Interviewer: The target is the mRNA interferase RelE from Acetobacter: MTSKNEYGIEFSVSAKKEWDKLSGDIKKQFKKKLEKLRFDPYAAPRLRGDLHGLFKVKLRSSGFRMIYQVIDDEIVILILGVGKRNNDDIYTSMKTRI

The starting binder is a nanobody, numbered sequentially along its chain: EVQLVESGGGTVQPGGSLRLSCEVSGTTFIPIATGWDRQAPGKQRELVATIFYDGVTEYADSVKGRFAISRDKDKNTVYLEMNNLKPEDTAVYYCDVLEVNRRTGYLIRSWGQGTQVTVSS

In silico complex, binder last:
Amino acid sequence: MTSKNEYGIEFSVSAKKEWDKLSGDIKKQFKKKLEKLRFDPYAAPRLRGDLHGLFKVKLRSSGFRMIYQVIDDEIVILILGVGKRNNDDIYTSMKTRI
Amino acid sequence: EVQLVESGGGTVQPGGSLRLSCEVSGTTFIPIATGWDRQAPGKQRELVATIFYDGVTEYADSVKGRFAISRDKDKNTVYLEMNNLKPEDTAVYYCDVLEVNRRTGYLIRSWGQGTQVTVSS
Repeated sequence: MTSKNEYGIEFSVSAKKEWDKLSGDIKKQFKKKLEKLRFDPYAAPRLRGDLHGLFKVKLRSSGFRMIYQVIDDEIVILILGVGKRNNDDIYTSMKTRI
Repeated sequence: EVQLVESGGGTVQPGGSLRLSCEVSGTTFIPIATGWDRQAPGKQRELVATIFYDGVTEYADSVKGRFAISRDKDKNTVYLEMNNLKPEDTAVYYCDVLEVNRRTGYLIRSWGQGTQVTVSS
């Protein structure tokens, strides 16, 4: 009998700082998305370009985006960035972290 | 420290085939993807093929249907099968790996030294 895994949520240091700056309404919207993703973390679309190994969640009405990686062997969704897409600012910030 | 060792390059006639290999060792971070880039003289490096941690693959439009990427997890090796080669495929081919530091969220990309592929009549 196989059981479905519920993935934990973990933030990187930089992603946590970005998260803490979000309004309560935006946090609530992301939490709703994450409730579903914890049971199906591969359902979200992948990023394009040189970040294509990562996944994104977007909030259509506000333009905010969350970027994450799945760590299957620890059953964790690792959140790597959260922010508003504005001329690819969130993606550029993640690349400069290299 | 990550080490990437490419092999399998060479010279072939148009329409020929080659298989590139990349042995990956020394990884310490969370793997995201492994793949192949190429750079022809005087041109920018371009992504050719990628295999993700979960086995999904992606290809540049210029090589779809002709190139195939695969992975042997037991040997920590990634392969690029190149078929129906054209002069435009002539380039140095680099293996790359993309990782993430779990604590910081920093992305770490590493490349091998490259292997030459030459397609000429």

Designer: All structures and binding outcomes here are computed predictions, with no affinity measurements behind them.

Interviewer: The first step combines Y106F and R109T in the binder's CDR3. Y106 has no steady target contact, while R109 hydrogen-bonds to the backbone of target D50. Do they make a better binder?

Designer: No, a worse one is predicted, and the complex has no reliable pose. Threonine may be too short to reach D50, but the two edits' effects can't be separated.

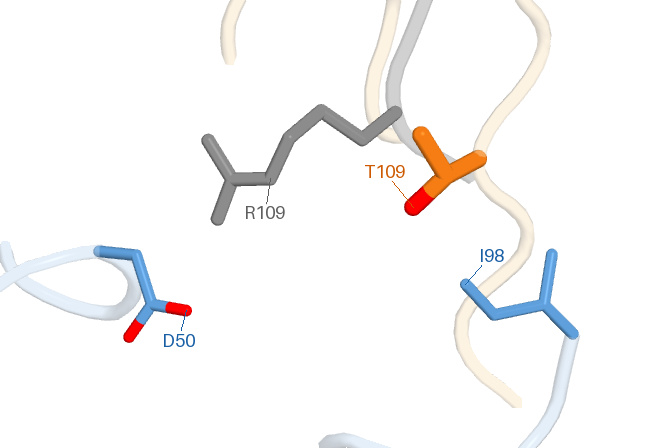
R109T near target D50 and I98, with the old side chain gray, the new one orange and target residues blue. Throughout, dashed lines are the polar contacts of just the one model drawn; a bond that most other predictions lack is treated as absent in the text.

Interviewer: G105 in CDR3 only grazes target S12 and L80. Were the binder to carry G105N, how would it fare against the running best, still the starting design?

Designer: Likely worse. No dependable binding arrangement emerges, perhaps because asparagine needs more room than this spot offers.

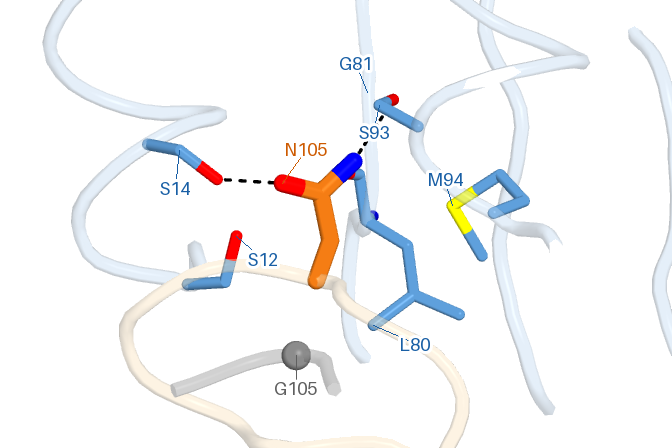
G105N with target S12, S14, L80 and M94.

Interviewer: G105L puts a hydrophobic side chain at that same lightly touching position. Does it hold the target more firmly?

Designer: No, less firmly in the prediction, again without a clear pose. Since a polar and a hydrophobic replacement both lose, size or glycine's backbone freedom may be what matters.

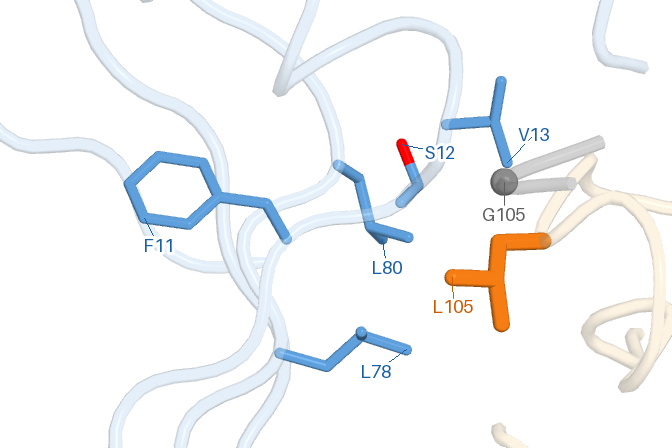
G105L with target S12, V13, L78 and L80.

Interviewer: And with G105S, still beside target S12 and L80, which way does binding move?

Designer: Upward, as modelled, so this becomes the running best. S105 hydrogen-bonds to target S12 and to the backbone of L80, and rests against L80 too. Elsewhere, binder L98 meets target D50, while binder R103 and L107 gain backbone hydrogen bonds to target S14 and M94, respectively. Serine seems small enough to fit where asparagine and leucine don't, while supplying a hydroxyl that glycine lacks.

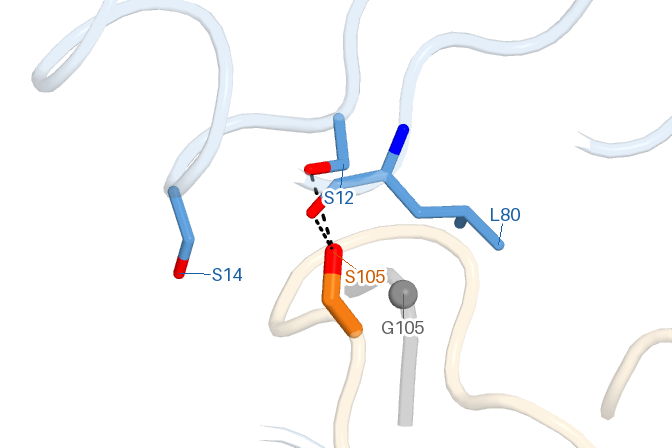
G105S with target S12, S14 and L80.

Interviewer: Next come F52Y and V56I in CDR2. F52 lies against target H52 and G53, and V56 brushes target R46 and H52. Is this a better binder?

Designer: No, it's predicted to be about the same, and neither edit is kept. Y52 makes the same contacts, I56 only skims R46, and binder L98 loses touch with target D50. The ring probably does the work at position 52, with the added hydroxyl finding no partner.

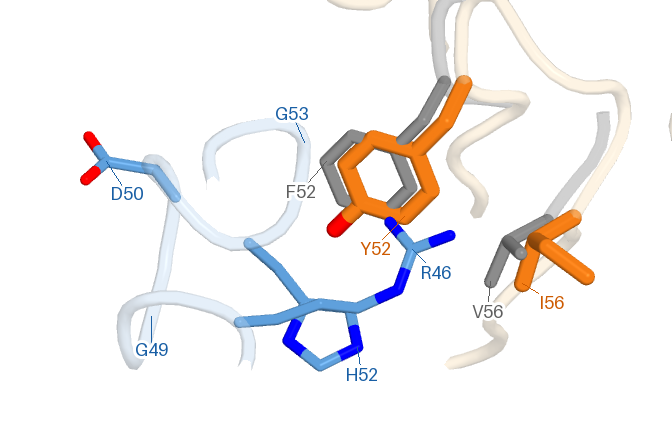
F52Y and V56I with target R46, H52 and G53.

Interviewer: L107 in CDR3 nestles against target L51, M94 and K95, and its backbone hydrogen-bonds to M94 and T96. How would L107D fare?

Designer: Likely far worse than the running best, with no trustworthy pose. Aspartate would put a charge against the greasy side chains of L51 and M94, where shedding its water is probably costly.

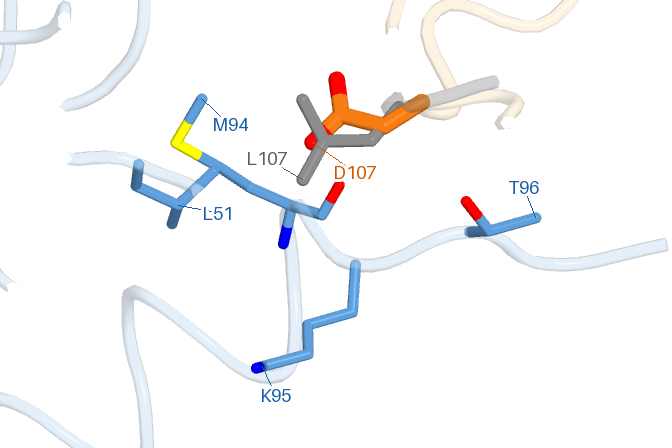
L107D, laid onto the earlier design's pose, with target L51, M94, K95 and T96.

Interviewer: E58 in CDR2 leans on target H52. Does E58N leave the target more firmly bound?

Designer: Yes, more firmly by prediction, and it joins the running best. N58 has no steady target contact. Binder Y53 gains a hydrogen bond to target D73, while binder L107 loses its backbone bonds to M94 and T96. The binder may settle a little differently, but that trade doesn't clearly explain the gain.

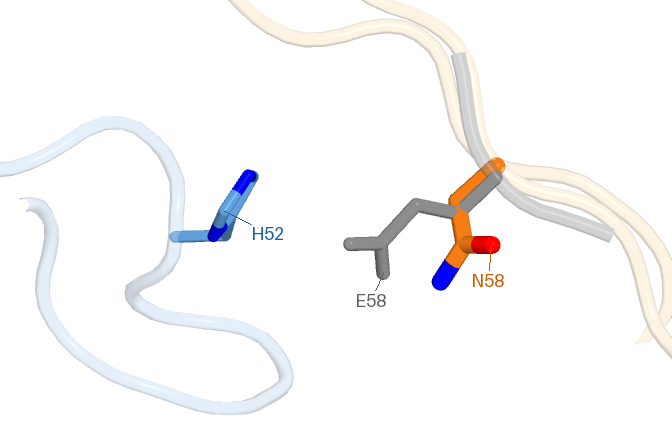
E58N with target H52.

Interviewer: R103 in CDR3 sits against target V13 and shares a backbone hydrogen bond with it. Which direction does R103V take binding?

Designer: Downward in the prediction, so arginine stays. V103 keeps both interactions and even adds a backbone bond to target S14, so the contacts don't account for the loss.

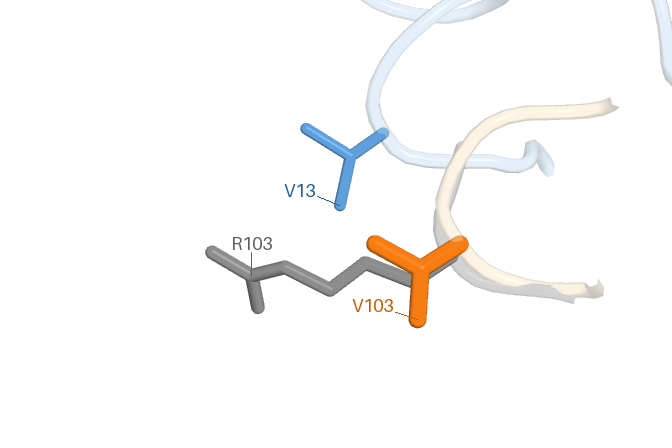
R103V with target V13.

Interviewer: I32 in CDR1 presses against target G53 and L54. Does I32V improve the binder?

Designer: No, it's predicted to be far worse, and no convincing pose remains. Valine is just one carbon smaller, which suggests that isoleucine's full reach is needed to fill the space against this target loop.

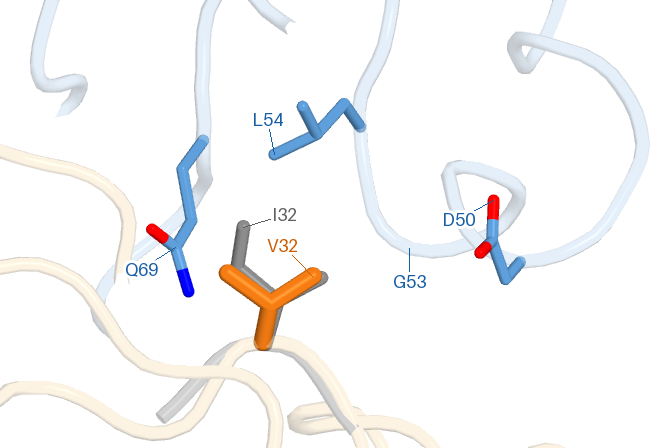
I32V, laid onto the earlier design's pose, with target G53, L54 and Q69.

Interviewer: Neither F29 in CDR1 nor I108 in CDR3 steadily touches the target. How would a binder with F29L and I108Y fare?

Designer: Likely better than the running best, and both edits are carried forward. Neither new residue makes a steady contact at this step. An effect on loop shape is possible, but the contacts offer no explanation, and neither edit can take the credit alone.

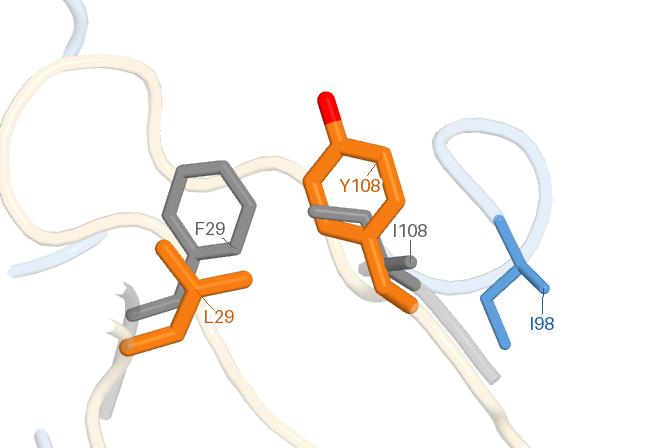
I108Y and F29L, with target I98.

Interviewer: Now S105I comes with R109E. S105 hydrogen-bonds to target S12 and the L80 backbone, and R109 by now forms a salt bridge with target D50. Is the grip firmer?

Designer: No, the predicted grip is far weaker, with no settled pose. Isoleucine removes the hydroxyl and adds bulk, while glutamate sets a negative charge near D50. Either could be responsible, or both.

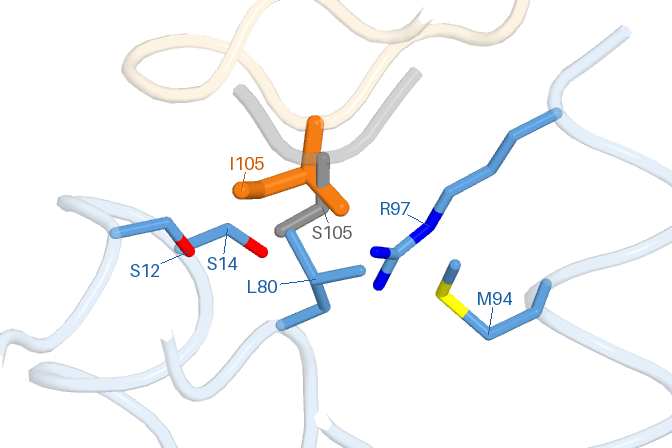
S105I, laid onto the earlier design's pose, with target S12, S14 and L80.

Interviewer: I32V returns, now in the design carrying L29 and Y108. I32 still contacts target G53 and L54. Which way does binding go?

Designer: Sharply downward, as computed, and again the pose is uncertain. The changes elsewhere apparently don't relieve the need for a close fit here.

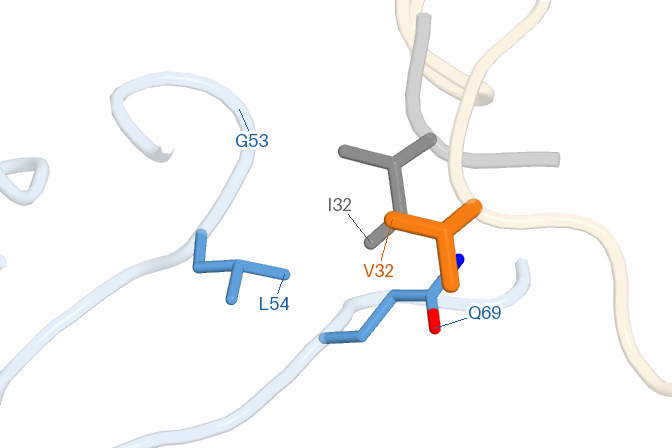
I32V with target G53, L54 and Q69.

Interviewer: Its CDR1 neighbor A33 has no steady target contact. Does A33G make a better binder?

Designer: Yes, the prediction says it does, making this the running best. G33 has no steady contact either, but binder P31 regains a backbone hydrogen bond to target Q69 that the starting design had. Glycine's flexibility may let the loop sit more comfortably.

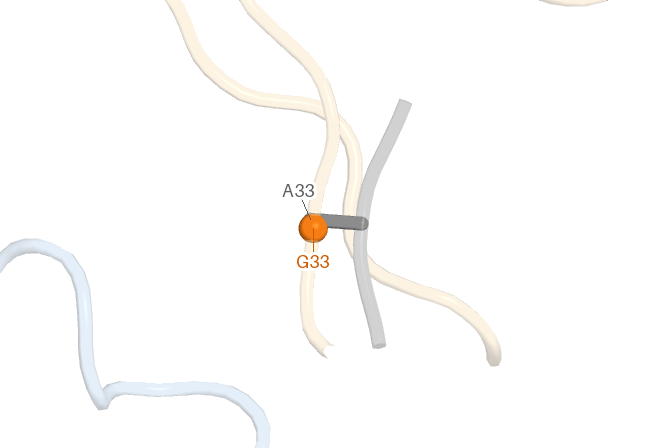
A33G, with no target residue close enough to be drawn.

Interviewer: Y106 in CDR3 now rests on target S93. How would Y106H compare?

Designer: Likely on par with the running best, so tyrosine stays. H106 rests on target T96 instead. One contact replaces another, suggesting that this position accepts either ring.

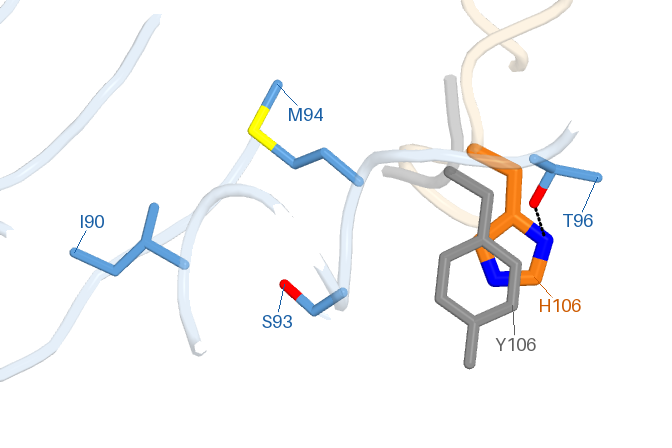
Y106H with target S93, M94 and T96.

Interviewer: What about I32P, at the CDR1 residue facing target G53 and L54? Is the target held more firmly?

Designer: No, far less firmly in the model, and no reliable pose is found. Like valine, proline lacks isoleucine's reach, and it also constrains the backbone right after binder P31. Both replacements are consistent with a need to fill this space.

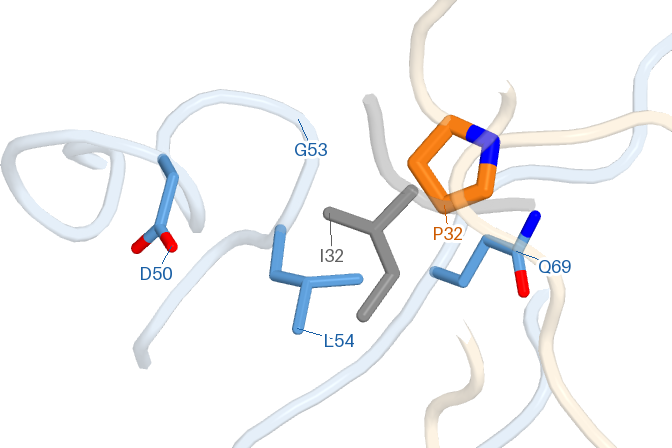
I32P with target G53, L54 and Q69.

Interviewer: R102 in CDR3 forms salt bridges with target E10 and E74 and lies along target L78. In which direction does R102Q shift binding?

Designer: Downward, by prediction. Q102 makes only glancing contact with target S12, V13 and L78, and both salt bridges are gone. Shorter and neutral, glutamine probably can't stand in for a long, positive side chain between two acids.

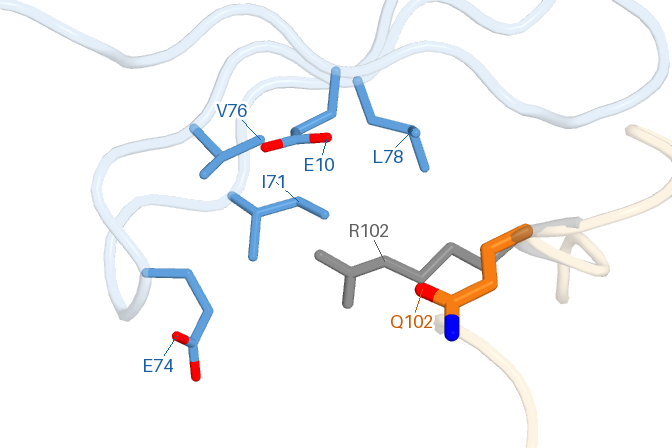
R102Q with target E10, E74 and L78.

Interviewer: S105I and R109E come up together again, now alongside G33. S105 still bonds to target S12 and L80, and R109 pairs with target D50. Do they make a better binder?

Designer: No, a far worse one is predicted, without a credible pose. Crowding at 105 and charge repulsion at 109 remain plausible, and their shares remain unknown.

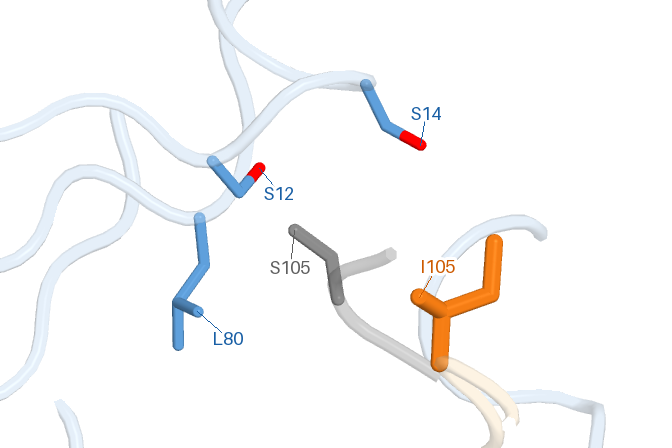
S105I, laid onto the earlier design's pose, with target S12, S14 and L80.

Interviewer: Binder L98 in CDR3 lies against target D50. How would L98E fare?

Designer: Likely far worse than the running best, with no well-defined pose. Glutamate replaces a nonpolar contact with a negative charge beside an aspartate, so repulsion is a reasonable inference.

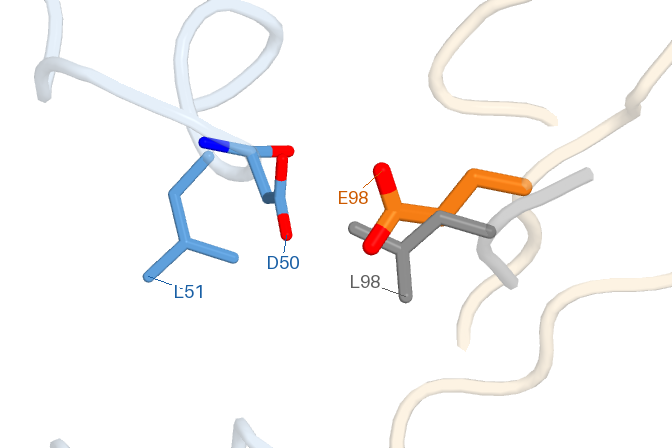
L98E with target D50 and L51.

Interviewer: Which design comes out best overall?

Designer: The one carrying F29L, A33G, E58N, G105S and I108Y. It is predicted to bind far better than the start, and its modelled interface is confident. Its sequence is: EVQLVESGGGTVQPGGSLRLSCEVSGTTLIPIGTGWDRQAPGKQRELVATIFYDGVTNYADSVKGRFAISRDKDKNTVYLEMNNLKPEDTAVYYCDVLEVNRRTSYLYRSWGQGTQVTVSS

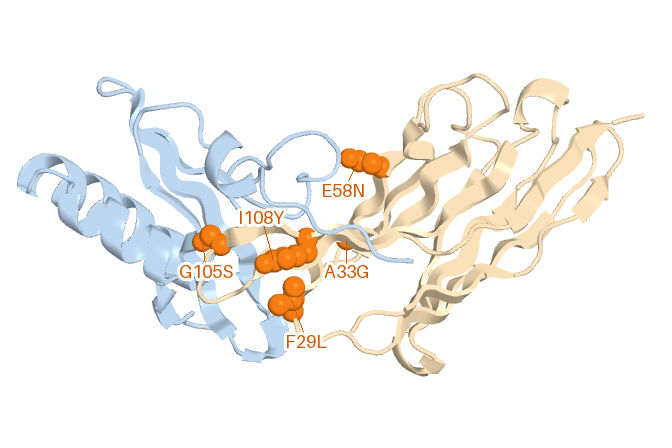
The whole final complex, with the target pale blue, the binder pale orange and side chains that differ from the start as orange spheres.

Interviewer: What does this target want from a binder?

Designer: The predictions favor a CDR3 that matches charge and fits closely. Binder R102 supplies a long, positive side chain for target E10 and E74. Position 105 does best with serine, small and able to hydrogen-bond to target S12 and the L80 backbone. Binder R103 and T104 add backbone bonds to target V13 and S14, and arginine is favored over valine at 103 for unclear reasons.

Around the target loop from D50 to L54, the predictions favor isoleucine at binder position 32, leucine at 98 and an aromatic ring at 52. Binder R109 pairs with target D50, though it is never changed alone. Leucine is also favored over aspartate at 107, although it has no steady contact in the final model. That model also has binder D54 pairing with target R46, Y53 bonding to target D73 and Y108 resting on target K95.

The predictions argue against acids near target D50 or L51, larger side chains at 105, shorter ones at 32 and losing the charge at 102. They also favor some edits that make no steady contact themselves, such as A33G and E58N, so the residues around the interface deserve attention too.